Designing an antibody Fv against a bacterial DUF3848 domain-containing protein

The target is a bacterial DUF3848 domain-containing protein, with this sequence: MDEKDFLELLISDRMAMHYDRFKKECPPTAEQAAEAEEADRVHELLYRQLTPEQRELLELYEDGVNSGAARENEFYYRAGFRDGINLDRLIKEMKEKR

The starting antibody Fv, numbered sequentially along each chain, is: VH: QVQLKQSDAELVKPGASVKISCKASGYNSNSRYMHWVKQKPEQGLDWIGYINIRSGGTKYNEKFKDKVTLTADKSSSTASMHLNSLTSEDSAVYFCKRGLPLRGYWGQGTTLTVSS VL: DILMTQSHKFMSTSVGDRVSITCKASQDIKSLVAWYQQKPGRSPKVLIYSASRRHTGVPDRFTGSGSGTDFTLTISNVQSEDLTDYFCQQGYSEPYTFGVGTKLELK

This is the structural model for those sequences.
């Protein structure tokens, strides 16, 4: 495994870890949990009323939304990871700008 | 990228019960539904059923409804398939699958061997 | 249950050829069919969904066509890695049944 492949594996592993930490360390409030449960209930009711073709469209739509969110989340994680590695340099550059 | 990791191969005796798990890892919740599929050597694929990981709602192929129970743990992103009263006819590779054609991913498969 | 029939269990071809694998549904399933490729010891991979939509990363040589009851997966310019198993699945009505598969072999 070369260094580049190892770095990609590390980043992927760390993102999975942070996802699990978020779920554990930031549990929803009672109001947030109720809103999520209602949303899931409504989605199930809608899904059961849809034709097979409409169900496929709904799933494709949701997959597209989820893929976009996942791509954006990865971008921000990598940017923050890079900024963390370069923190001293970034602080120096900010001070020189005043 | 979606990763589905299934539990390890099982060797069990007739009459026993077994649980096969499927964990989605990372931020890859592109579908609410986890499907399960049975594949026997030189025989086709059988759709077992699905579970909505968020609501717990299930649907079963009638062929499997007395053999299989599907469950999900929303907090761990893990779906499980419970097989009861095992016989040699239950020996197969079992797959979990996130069911969207656009982003459809199959787990690596769990081989179940039922042998006396 | 909707029966998905793949009339040829085995098909022989040569590298560089064009081959068509068929799947027939026992009733109108609109365009709700997927095509899978499965190599020995591996999990199935989606090639085509919604009858004609190519899944991300699938080479252009794989095309799907058909609607209603008759569906075709066409492989143009067959490569050696394409010599494996292919099957269809309908997504119209539960249980979501599969074809028994077609094994593509070297002539």

Every structure and binding effect described here is computed, and none is measured.

1. VL Leu32, in CDR-L1, rests against the target's Pro52, Glu53 and Glu56. Is VL Leu32→Phe likely to make the binder stickier? No, it is predicted to be less sticky. The ring keeps the first two contacts but loses Glu56. Although VL Lys30 and VL Glu94 gain salt bridges, VH Arg103 loses one. A flat ring probably fits this spot less well than leucine.

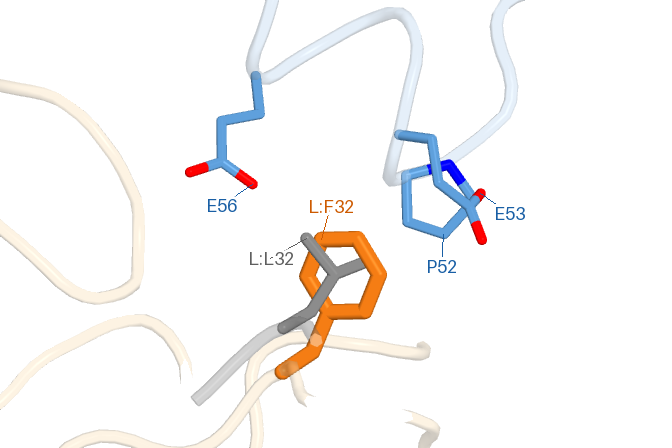
VL Leu32→Phe beside the target's Pro52, Glu53 and Glu56, with the old side chain gray, the new one orange and target residues blue. These views use one predicted model apiece and draw its polar contacts as dashes; the text follows the consensus of the predictions, so the two can differ.

2. Starting again from the leucine on the target's Pro52, Glu53 and Glu56, how would VL Leu32→Tyr change the interaction? It is predicted to weaken it greatly. The variant has no reliable placement on the target, so its contacts are unknown. Together with phenylalanine, it suggests that an aromatic ring is too bulky or rigid here.

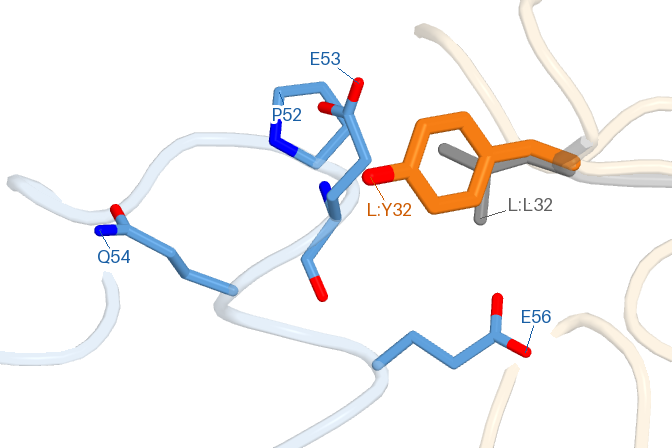
VL Leu32→Tyr, laid onto the earlier design's pose, near the target's Pro52, Glu53, Gln54 and Glu56.

3. VH Tyr33 in CDR-H1 lies against the target's Tyr47 and Glu59 and hydrogen-bonds to Glu44. In CDR-H2, VH Asn52 also bonds to Glu44, and VH Arg54 forms a salt bridge with Asp40. Is VH Tyr33→Arg + Asn52→Asp + Arg54→Leu a weaker or stronger partner? Weaker, by prediction. The new arginine engages Glu44 and Tyr47, but the aspartate puts a negative charge near Glu44 and the leucine hardly reaches Asp40. VH Arg32 also loses its bridge to Glu62. Poorer charge matching is a plausible cause.

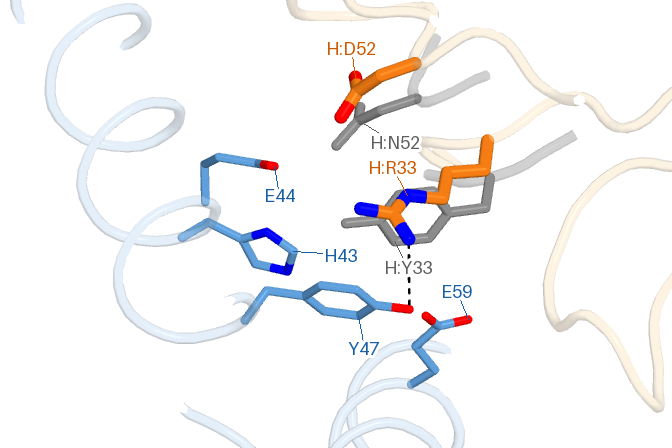
VH Tyr33→Arg + Asn52→Asp with the target's His43, Glu44, Tyr47 and Glu59.

4. VH Ser31, in CDR-H1, only grazes the target's Asn66. Does VH Ser31→Tyr reduce affinity? No, predicted affinity holds about steady. The tyrosine hydrogen-bonds to the target's Asp63, but such a bond may do little more than replace one to water. The serine stays.

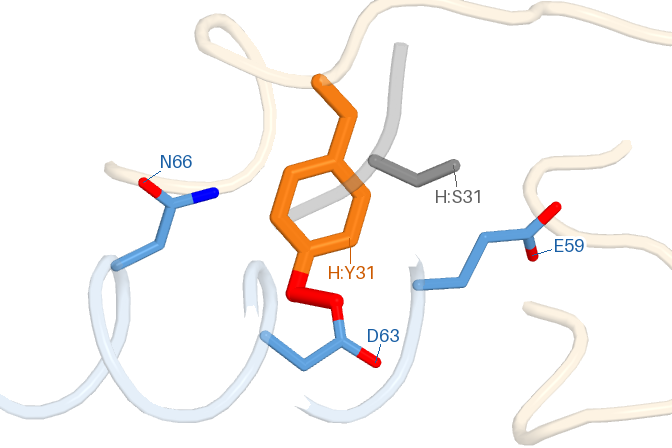
VH Ser31→Tyr with the target's Glu59, Asp63 and Asn66.

5. VH Arg32 in CDR-H1 forms salt bridges with the target's Asp40 and Glu62 and both hydrogen-bonds to and leans on His43. VH Arg103 in CDR-H3 pairs with Asp63. Should VH Arg32→Tyr + Arg103→Lys bind worse than the best design so far? No, it is expected to bind better, and both substitutions are carried forward. The tyrosine lies against all three of its predecessor's partners, while the lysine keeps the Asp63 bridge and adds contact with Leu60. VH Ser55 takes over hydrogen bonding to Glu44 from VH Tyr33 and VH Asn52. Closer packing may outweigh the lost bridges, though neither substitution can be credited alone.

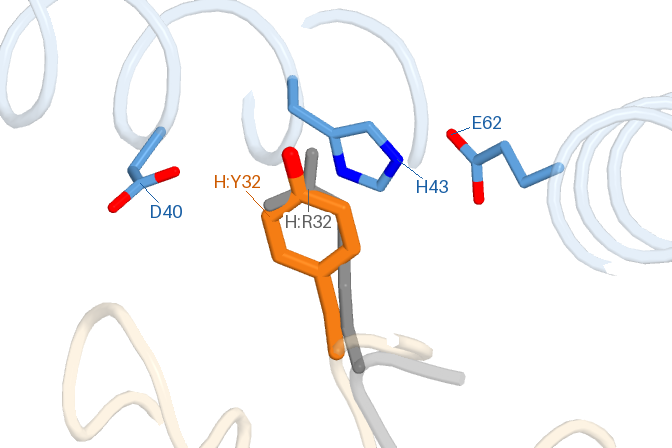
VH Arg32→Tyr with the target's Asp40, His43 and Glu62.

6. In CDR-H2, VH Ser55 now bonds to the target's Glu44, which VH Asn52 only brushes. VH Gly99 in CDR-H3 is just within reach of Glu59. Would passing over VH Asn52→Glu + Ser55→Ile + Gly99→Phe mean missing a better binder? No, predicted binding declines. The isoleucine covers Asp40 and Glu44, and the other two newcomers make little contact. VH Tyr33 regains its bond to Glu44, but a greasy side chain and an added negative charge probably suit this acidic patch poorly.

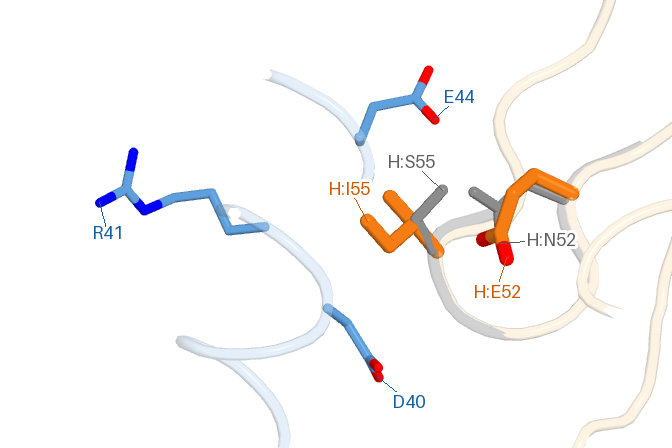
VH Asn52→Glu + Ser55→Ile with the target's Asp40, Arg41 and Glu44.

7. VH Gly26 in CDR-H1 skims the target's Tyr19, and VH Ile53 in CDR-H2 has no lasting contact. VH Leu100 in CDR-H3 rests on Glu59 and bonds to it through the backbone. Is VH Gly26→Trp + Ile53→Thr + Leu100→Arg likely to make the binder stickier? Yes, the prediction is stickier, and all three are kept. The tryptophan spreads over Met15, Ala16 and Tyr19. The arginine preserves the Glu59 contacts and adds packing and a salt bridge at Glu56, while the threonine stays clear of the target. New hydrophobic contact and charge pairing could both contribute.

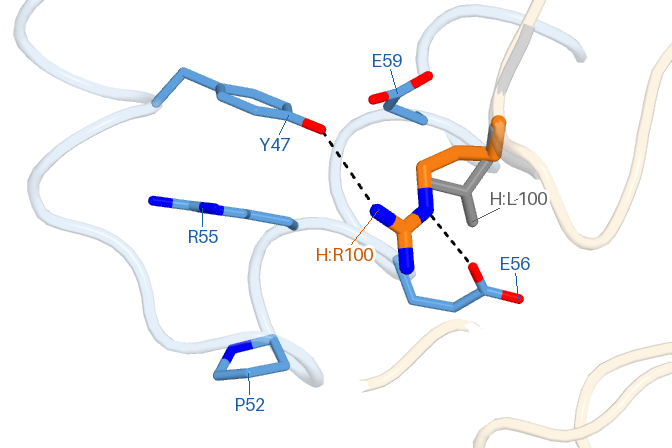
VH Leu100→Arg with the target's Tyr47, Pro52, Arg55, Glu56 and Glu59.

8. VH Asn28, in CDR-H1, makes only glancing contact with the target's Asn66. How would VH Asn28→Leu change the interaction? It is predicted to make little difference, and the asparagine remains. The leucine finds no consistent partner, and VH Lys74 loses its salt bridge to the target's Asp40 without evident cost. This side chain probably contributes little to the interface.

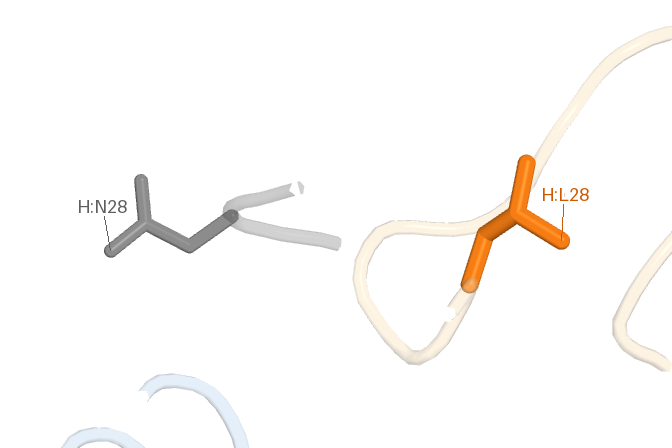
VH Asn28→Leu, with the old binder laid onto the new pose and no target residue near enough to draw.

9. VH Tyr27, in CDR-H1, has no persistent target contact at this stage. VL Leu32 sits on the target's Pro52, Glu53 and Glu56, and VL Ser50 in CDR-L2 hydrogen-bonds to Glu56. Is VH Tyr27→Phe + VL Leu32→Gln + VL Ser50→Ile a weaker or stronger partner? Much weaker, the prediction suggests, and no dependable pose emerges. Isoleucine cannot make the serine's hydrogen bond, and glutamine is more polar than leucine, but without a pose any explanation is conjecture.

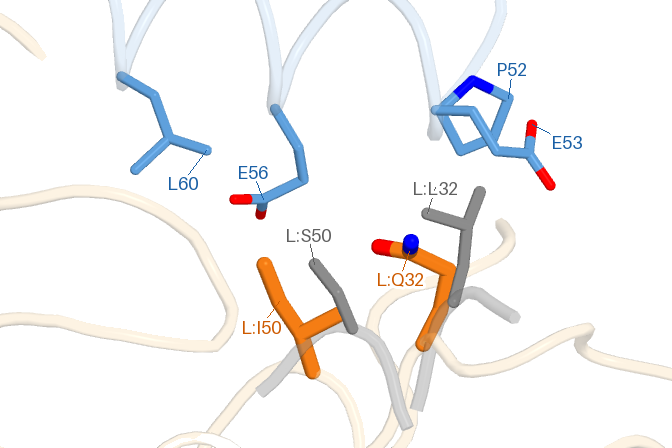
VL Leu32→Gln + Ser50→Ile with the target's Pro52, Glu53, Glu56 and Leu60.

10. VL Lys30, in CDR-L1, leans on the target's Glu53. Does VL Lys30→His reduce affinity? No, computed affinity is about the same, so the lysine is retained. Histidine keeps the contact and adds a hydrogen bond to Glu53. Either polar side chain seems able to serve here.

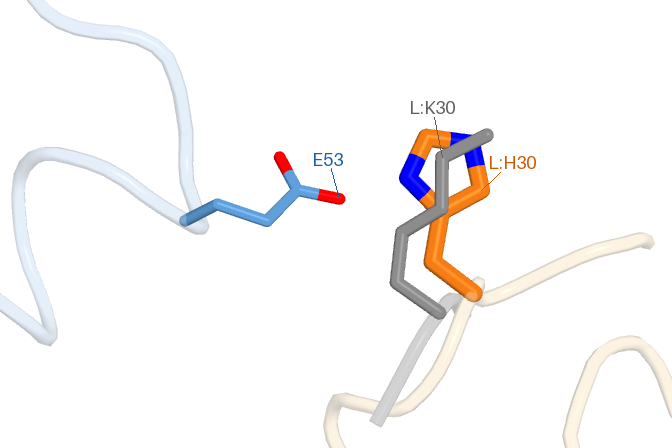
VL Lys30→His beside the target's Glu53.

11. In CDR-H1, VH Tyr27 still lacks a regular partner, while VH Tyr33 lies against the target's Tyr47. Should VH Tyr27→Val + Tyr33→Trp bind worse than the best design so far? Yes, it is expected to bind far worse. The valine just brushes Tyr19, the tryptophan still meets Tyr47, and VH Arg100 loses its backbone bond to Glu59. These modest changes hardly explain so large a drop. Either substitution might disturb the loop's shape.

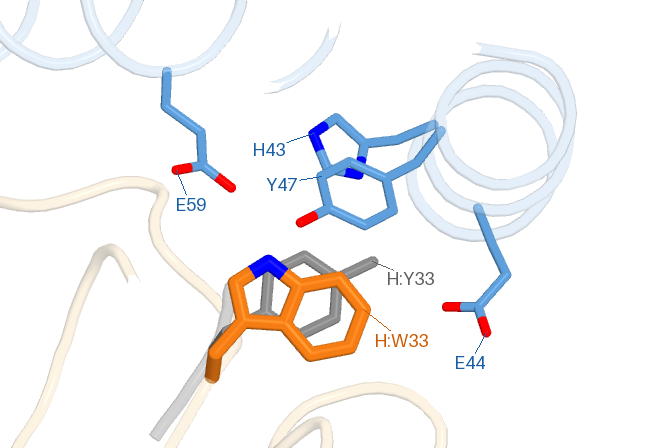
VH Tyr33→Trp with the target's His43, Glu44, Tyr47 and Glu59.

12. VH Leu102, in CDR-H3, scarcely reaches the target's Glu56. Would passing over VH Leu102→Ile mean missing a better binder? No, it is predicted to bind about equally, and it is not adopted. The isoleucine settles against Glu56 and Leu60. VH Ser77 gains contact with Tyr19 and VH Arg100 with Arg55, but the latter loses its Glu56 salt bridge. The gains and the loss may cancel.

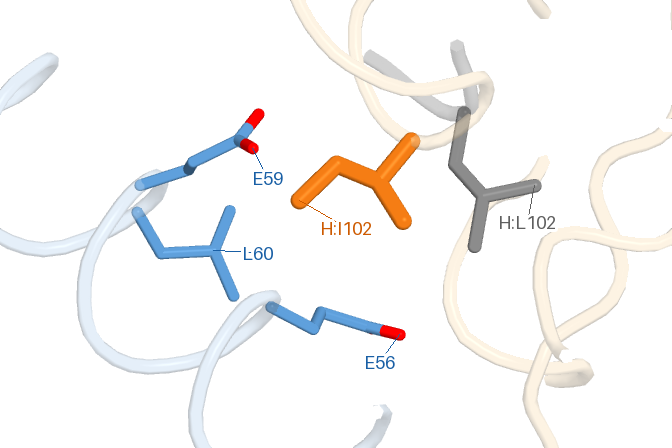
VH Leu102→Ile with the target's Glu56, Glu59 and Leu60.

13. With the same leucine still only skimming the target's Glu56, is VH Leu102→Gly likely to make the binder stickier? Yes, it is predicted to be stickier, and the glycine is carried forward. It makes no lasting contact itself, but its neighbors do more: VH Arg100 now lies against the target's Arg55, and VH Lys103 presses onto Asp63. Unlike isoleucine, glycine removes bulk and adds flexibility, which may let the loop settle without sacrificing a salt bridge.

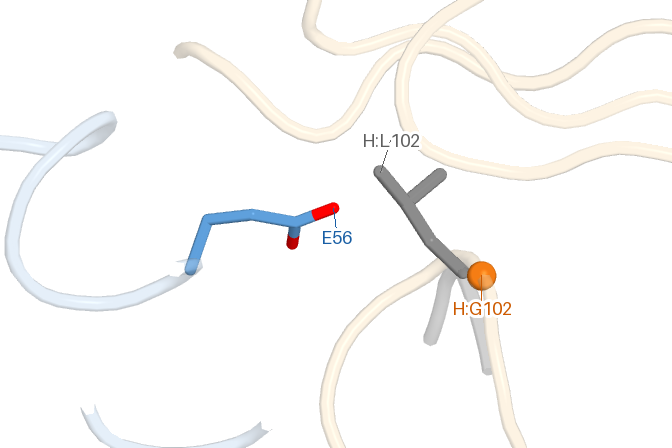
VH Leu102→Gly near the target's Glu56.

14. VH Tyr27 now makes a backbone hydrogen bond to the target's Asn66, and VH Arg54 pairs with Asp40. VH Arg100 runs along Arg55, Glu56 and Glu59, with a salt bridge to Glu56. How would VH Tyr27→Glu + Arg54→Gly + Arg100→Asn change the interaction? It is predicted to weaken it sharply. The glutamate's backbone bonds to Tyr19, and the asparagine holds Glu59 and bonds to Tyr47, but both arginines' salt bridges are gone. CDR-H1 contacts also rearrange, with VH Tyr32 leaving His43 and Glu62. Removing two positive charges and adding a negative one probably hurts against so acidic a surface.

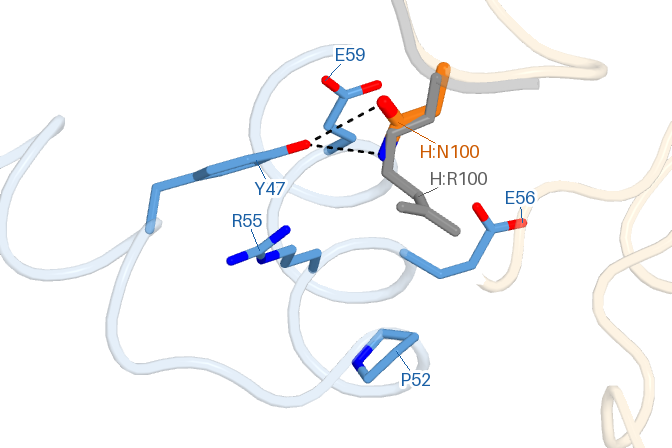
VH Arg100→Asn with the target's Tyr47, Pro52, Arg55, Glu56 and Glu59.

15. VH Tyr33 rests on the target's Tyr47, VL Leu32 on Pro52, Glu53 and Glu56, and the framework residue VL Tyr49 on Leu60. Is VH Tyr33→Gly + VL Leu32→Ile + VL Tyr49→Val a weaker or stronger partner? Far weaker, as modelled. The three positions lose Tyr47, Pro52 and Leu60 respectively, and VH Arg100 and VH Lys103 each lose some packing. Uncovering three hydrophobic target side chains at once is the likely cost, which a new hydrogen bond from VH Tyr50 to the target's Arg48 does not offset.

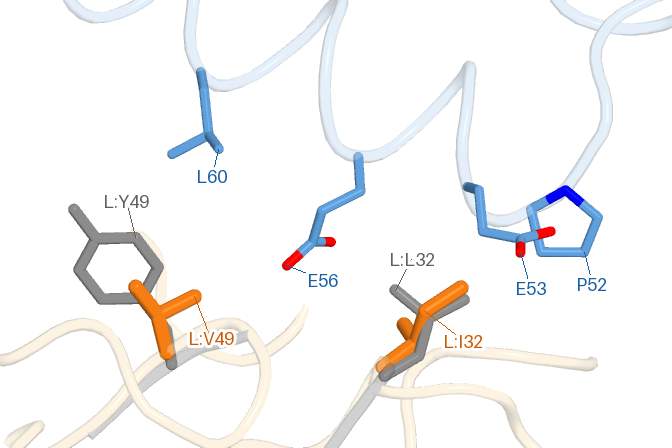
VL Leu32→Ile + Tyr49→Val with the target's Pro52, Glu53, Glu56 and Leu60.

16. VH Tyr33 contacts the target's Tyr47, while VH Lys103 lies along Leu60 and Asp63 and forms a salt bridge with the latter. Does VH Tyr33→Leu + Lys103→Tyr reduce affinity? Yes, predicted affinity falls. Both new side chains touch the same partners, but tyrosine cannot supply the bridge to Asp63, and VH Arg100 switches its own bridge from Glu56 to Glu59. The missing charge, the missing ring at VH position 33, or both may be responsible.

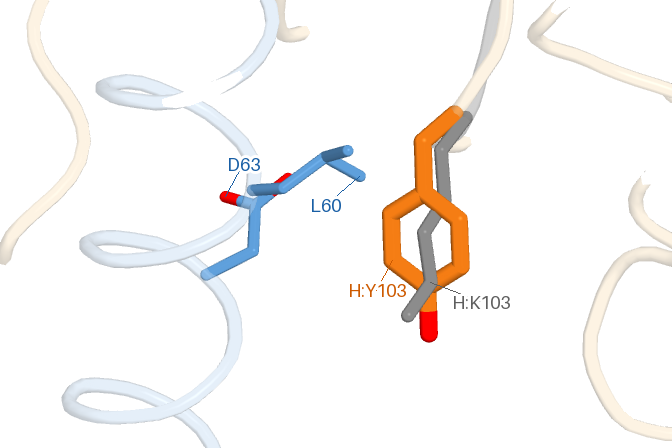
VH Lys103→Tyr with the target's Leu60 and Asp63.

17. VH Asn28 grazes the target's Asn66, VH Gly57 in CDR-H2 grazes Glu44, and VL Leu32 covers Pro52, Glu53 and Glu56. Should VH Asn28→Thr + VH Gly57→Arg + VL Leu32→Arg bind worse than the best design so far? Yes, it is expected to bind much worse. The threonine has no stable contact. The VH and VL arginines form salt bridges with Glu44 and Glu56 respectively, but the first also approaches the target's positive Arg48. The pose shifts, costing hydrogen bonds from VH Asn52 to Glu44 and VH Ser77 to Tyr19. New charge pairs apparently cannot make up for a disturbed fit.

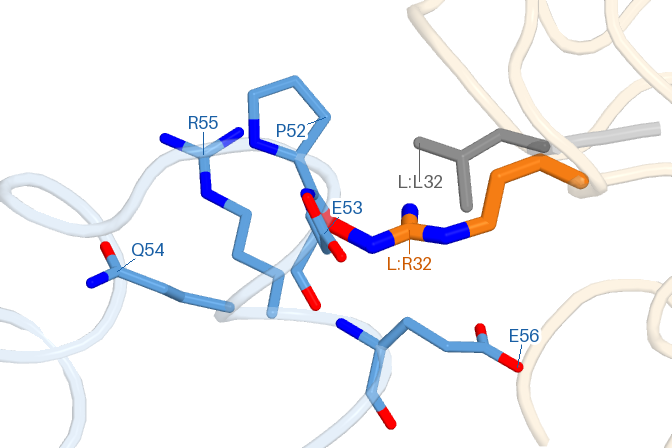
VL Leu32→Arg with the target's Pro52, Glu53, Gln54, Arg55 and Glu56.

18. VH Trp26 now lies across the target's Met15, Tyr19, Ala70 and Glu74, and VH Tyr33 meets Tyr47. Would passing over VH Trp26→Gly + Tyr33→Ile mean missing a better binder? No, predicted binding declines. The isoleucine still reaches Tyr47, but the glycine gives up the tryptophan's whole patch. VH Lys23, Asn30 and Ser77 also lose polar contacts, despite gains at VH Ser55 and VL Glu94. Losing the tryptophan plausibly matters, although the accompanying substitution prevents a firm conclusion.

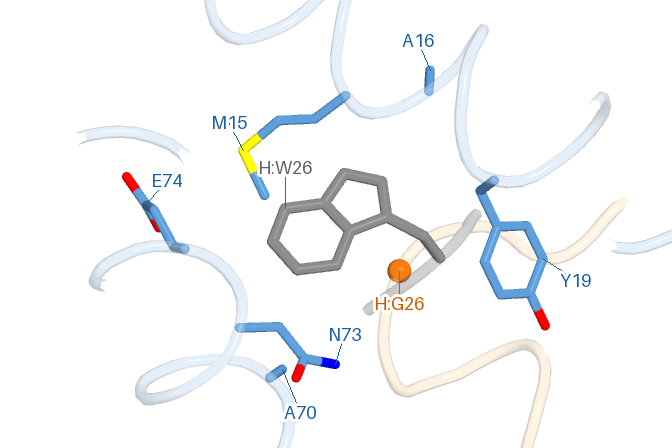
VH Trp26→Gly with the target's Met15, Ala16, Tyr19, Ala70, Asn73 and Glu74.

The best design overall comes from trial 13 and carries VH Gly26→Trp + Arg32→Tyr + Ile53→Thr + Leu100→Arg + Leu102→Gly + Arg103→Lys. It is predicted to bind far better than the starting Fv, with a confidently modelled interface.

Its sequence is: VH: QVQLKQSDAELVKPGASVKISCKASWYNSNSYYMHWVKQKPEQGLDWIGYINTRSGGTKYNEKFKDKVTLTADKSSSTASMHLNSLTSEDSAVYFCKRGRPGKGYWGQGTTLTVSS VL: DILMTQSHKFMSTSVGDRVSITCKASQDIKSLVAWYQQKPGRSPKVLIYSASRRHTGVPDRFTGSGSGTDFTLTISNVQSEDLTDYFCQQGYSEPYTFGVGTKLELK

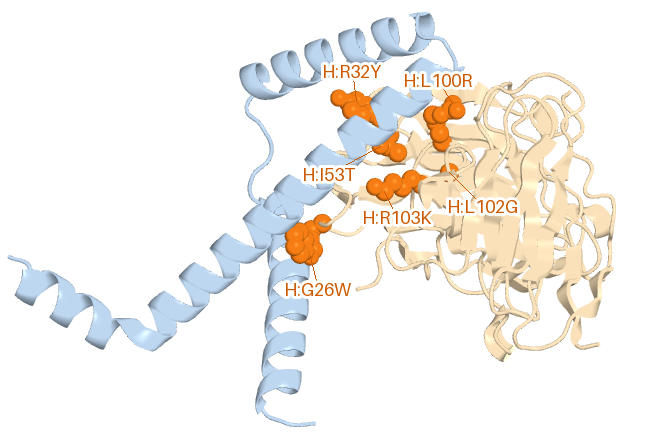
The whole final complex, with the target pale blue, the binder pale orange and side chains that differ from the start shown as orange spheres.

On this helical, largely acidic surface, the predictions favor well-placed positive charges combined with close packing. VH Arg54 and VH Lys74 pair with the target's Asp40, VH Arg100 with Glu56, and VH Lys103 with Asp63. Small polar side chains supply hydrogen bonds, from VH Asn52 and VH Ser55 to Glu44 and from VL Ser50 to Glu56. Aromatic rings do much of the packing: VH Trp26 around the target's Met15 and Tyr19, VH Tyr32 on His43 and Glu62, VH Tyr33 on Tyr47, and VL Tyr49 on Leu60. Most of these preferences are inferred from contacts and combined substitutions. Single substitutions give firmer support for leucine over an aromatic ring at VL position 32, and for glycine at VH position 102.

The predictions disfavor acidic side chains near the target's Glu44, removal of the charges that pair with its acids, and extra arginines that crowd the interface or approach its Arg48. Every variant that replaces VH Tyr27 or VH Tyr33 also fares worse, though always alongside other substitutions, so both are best left in place.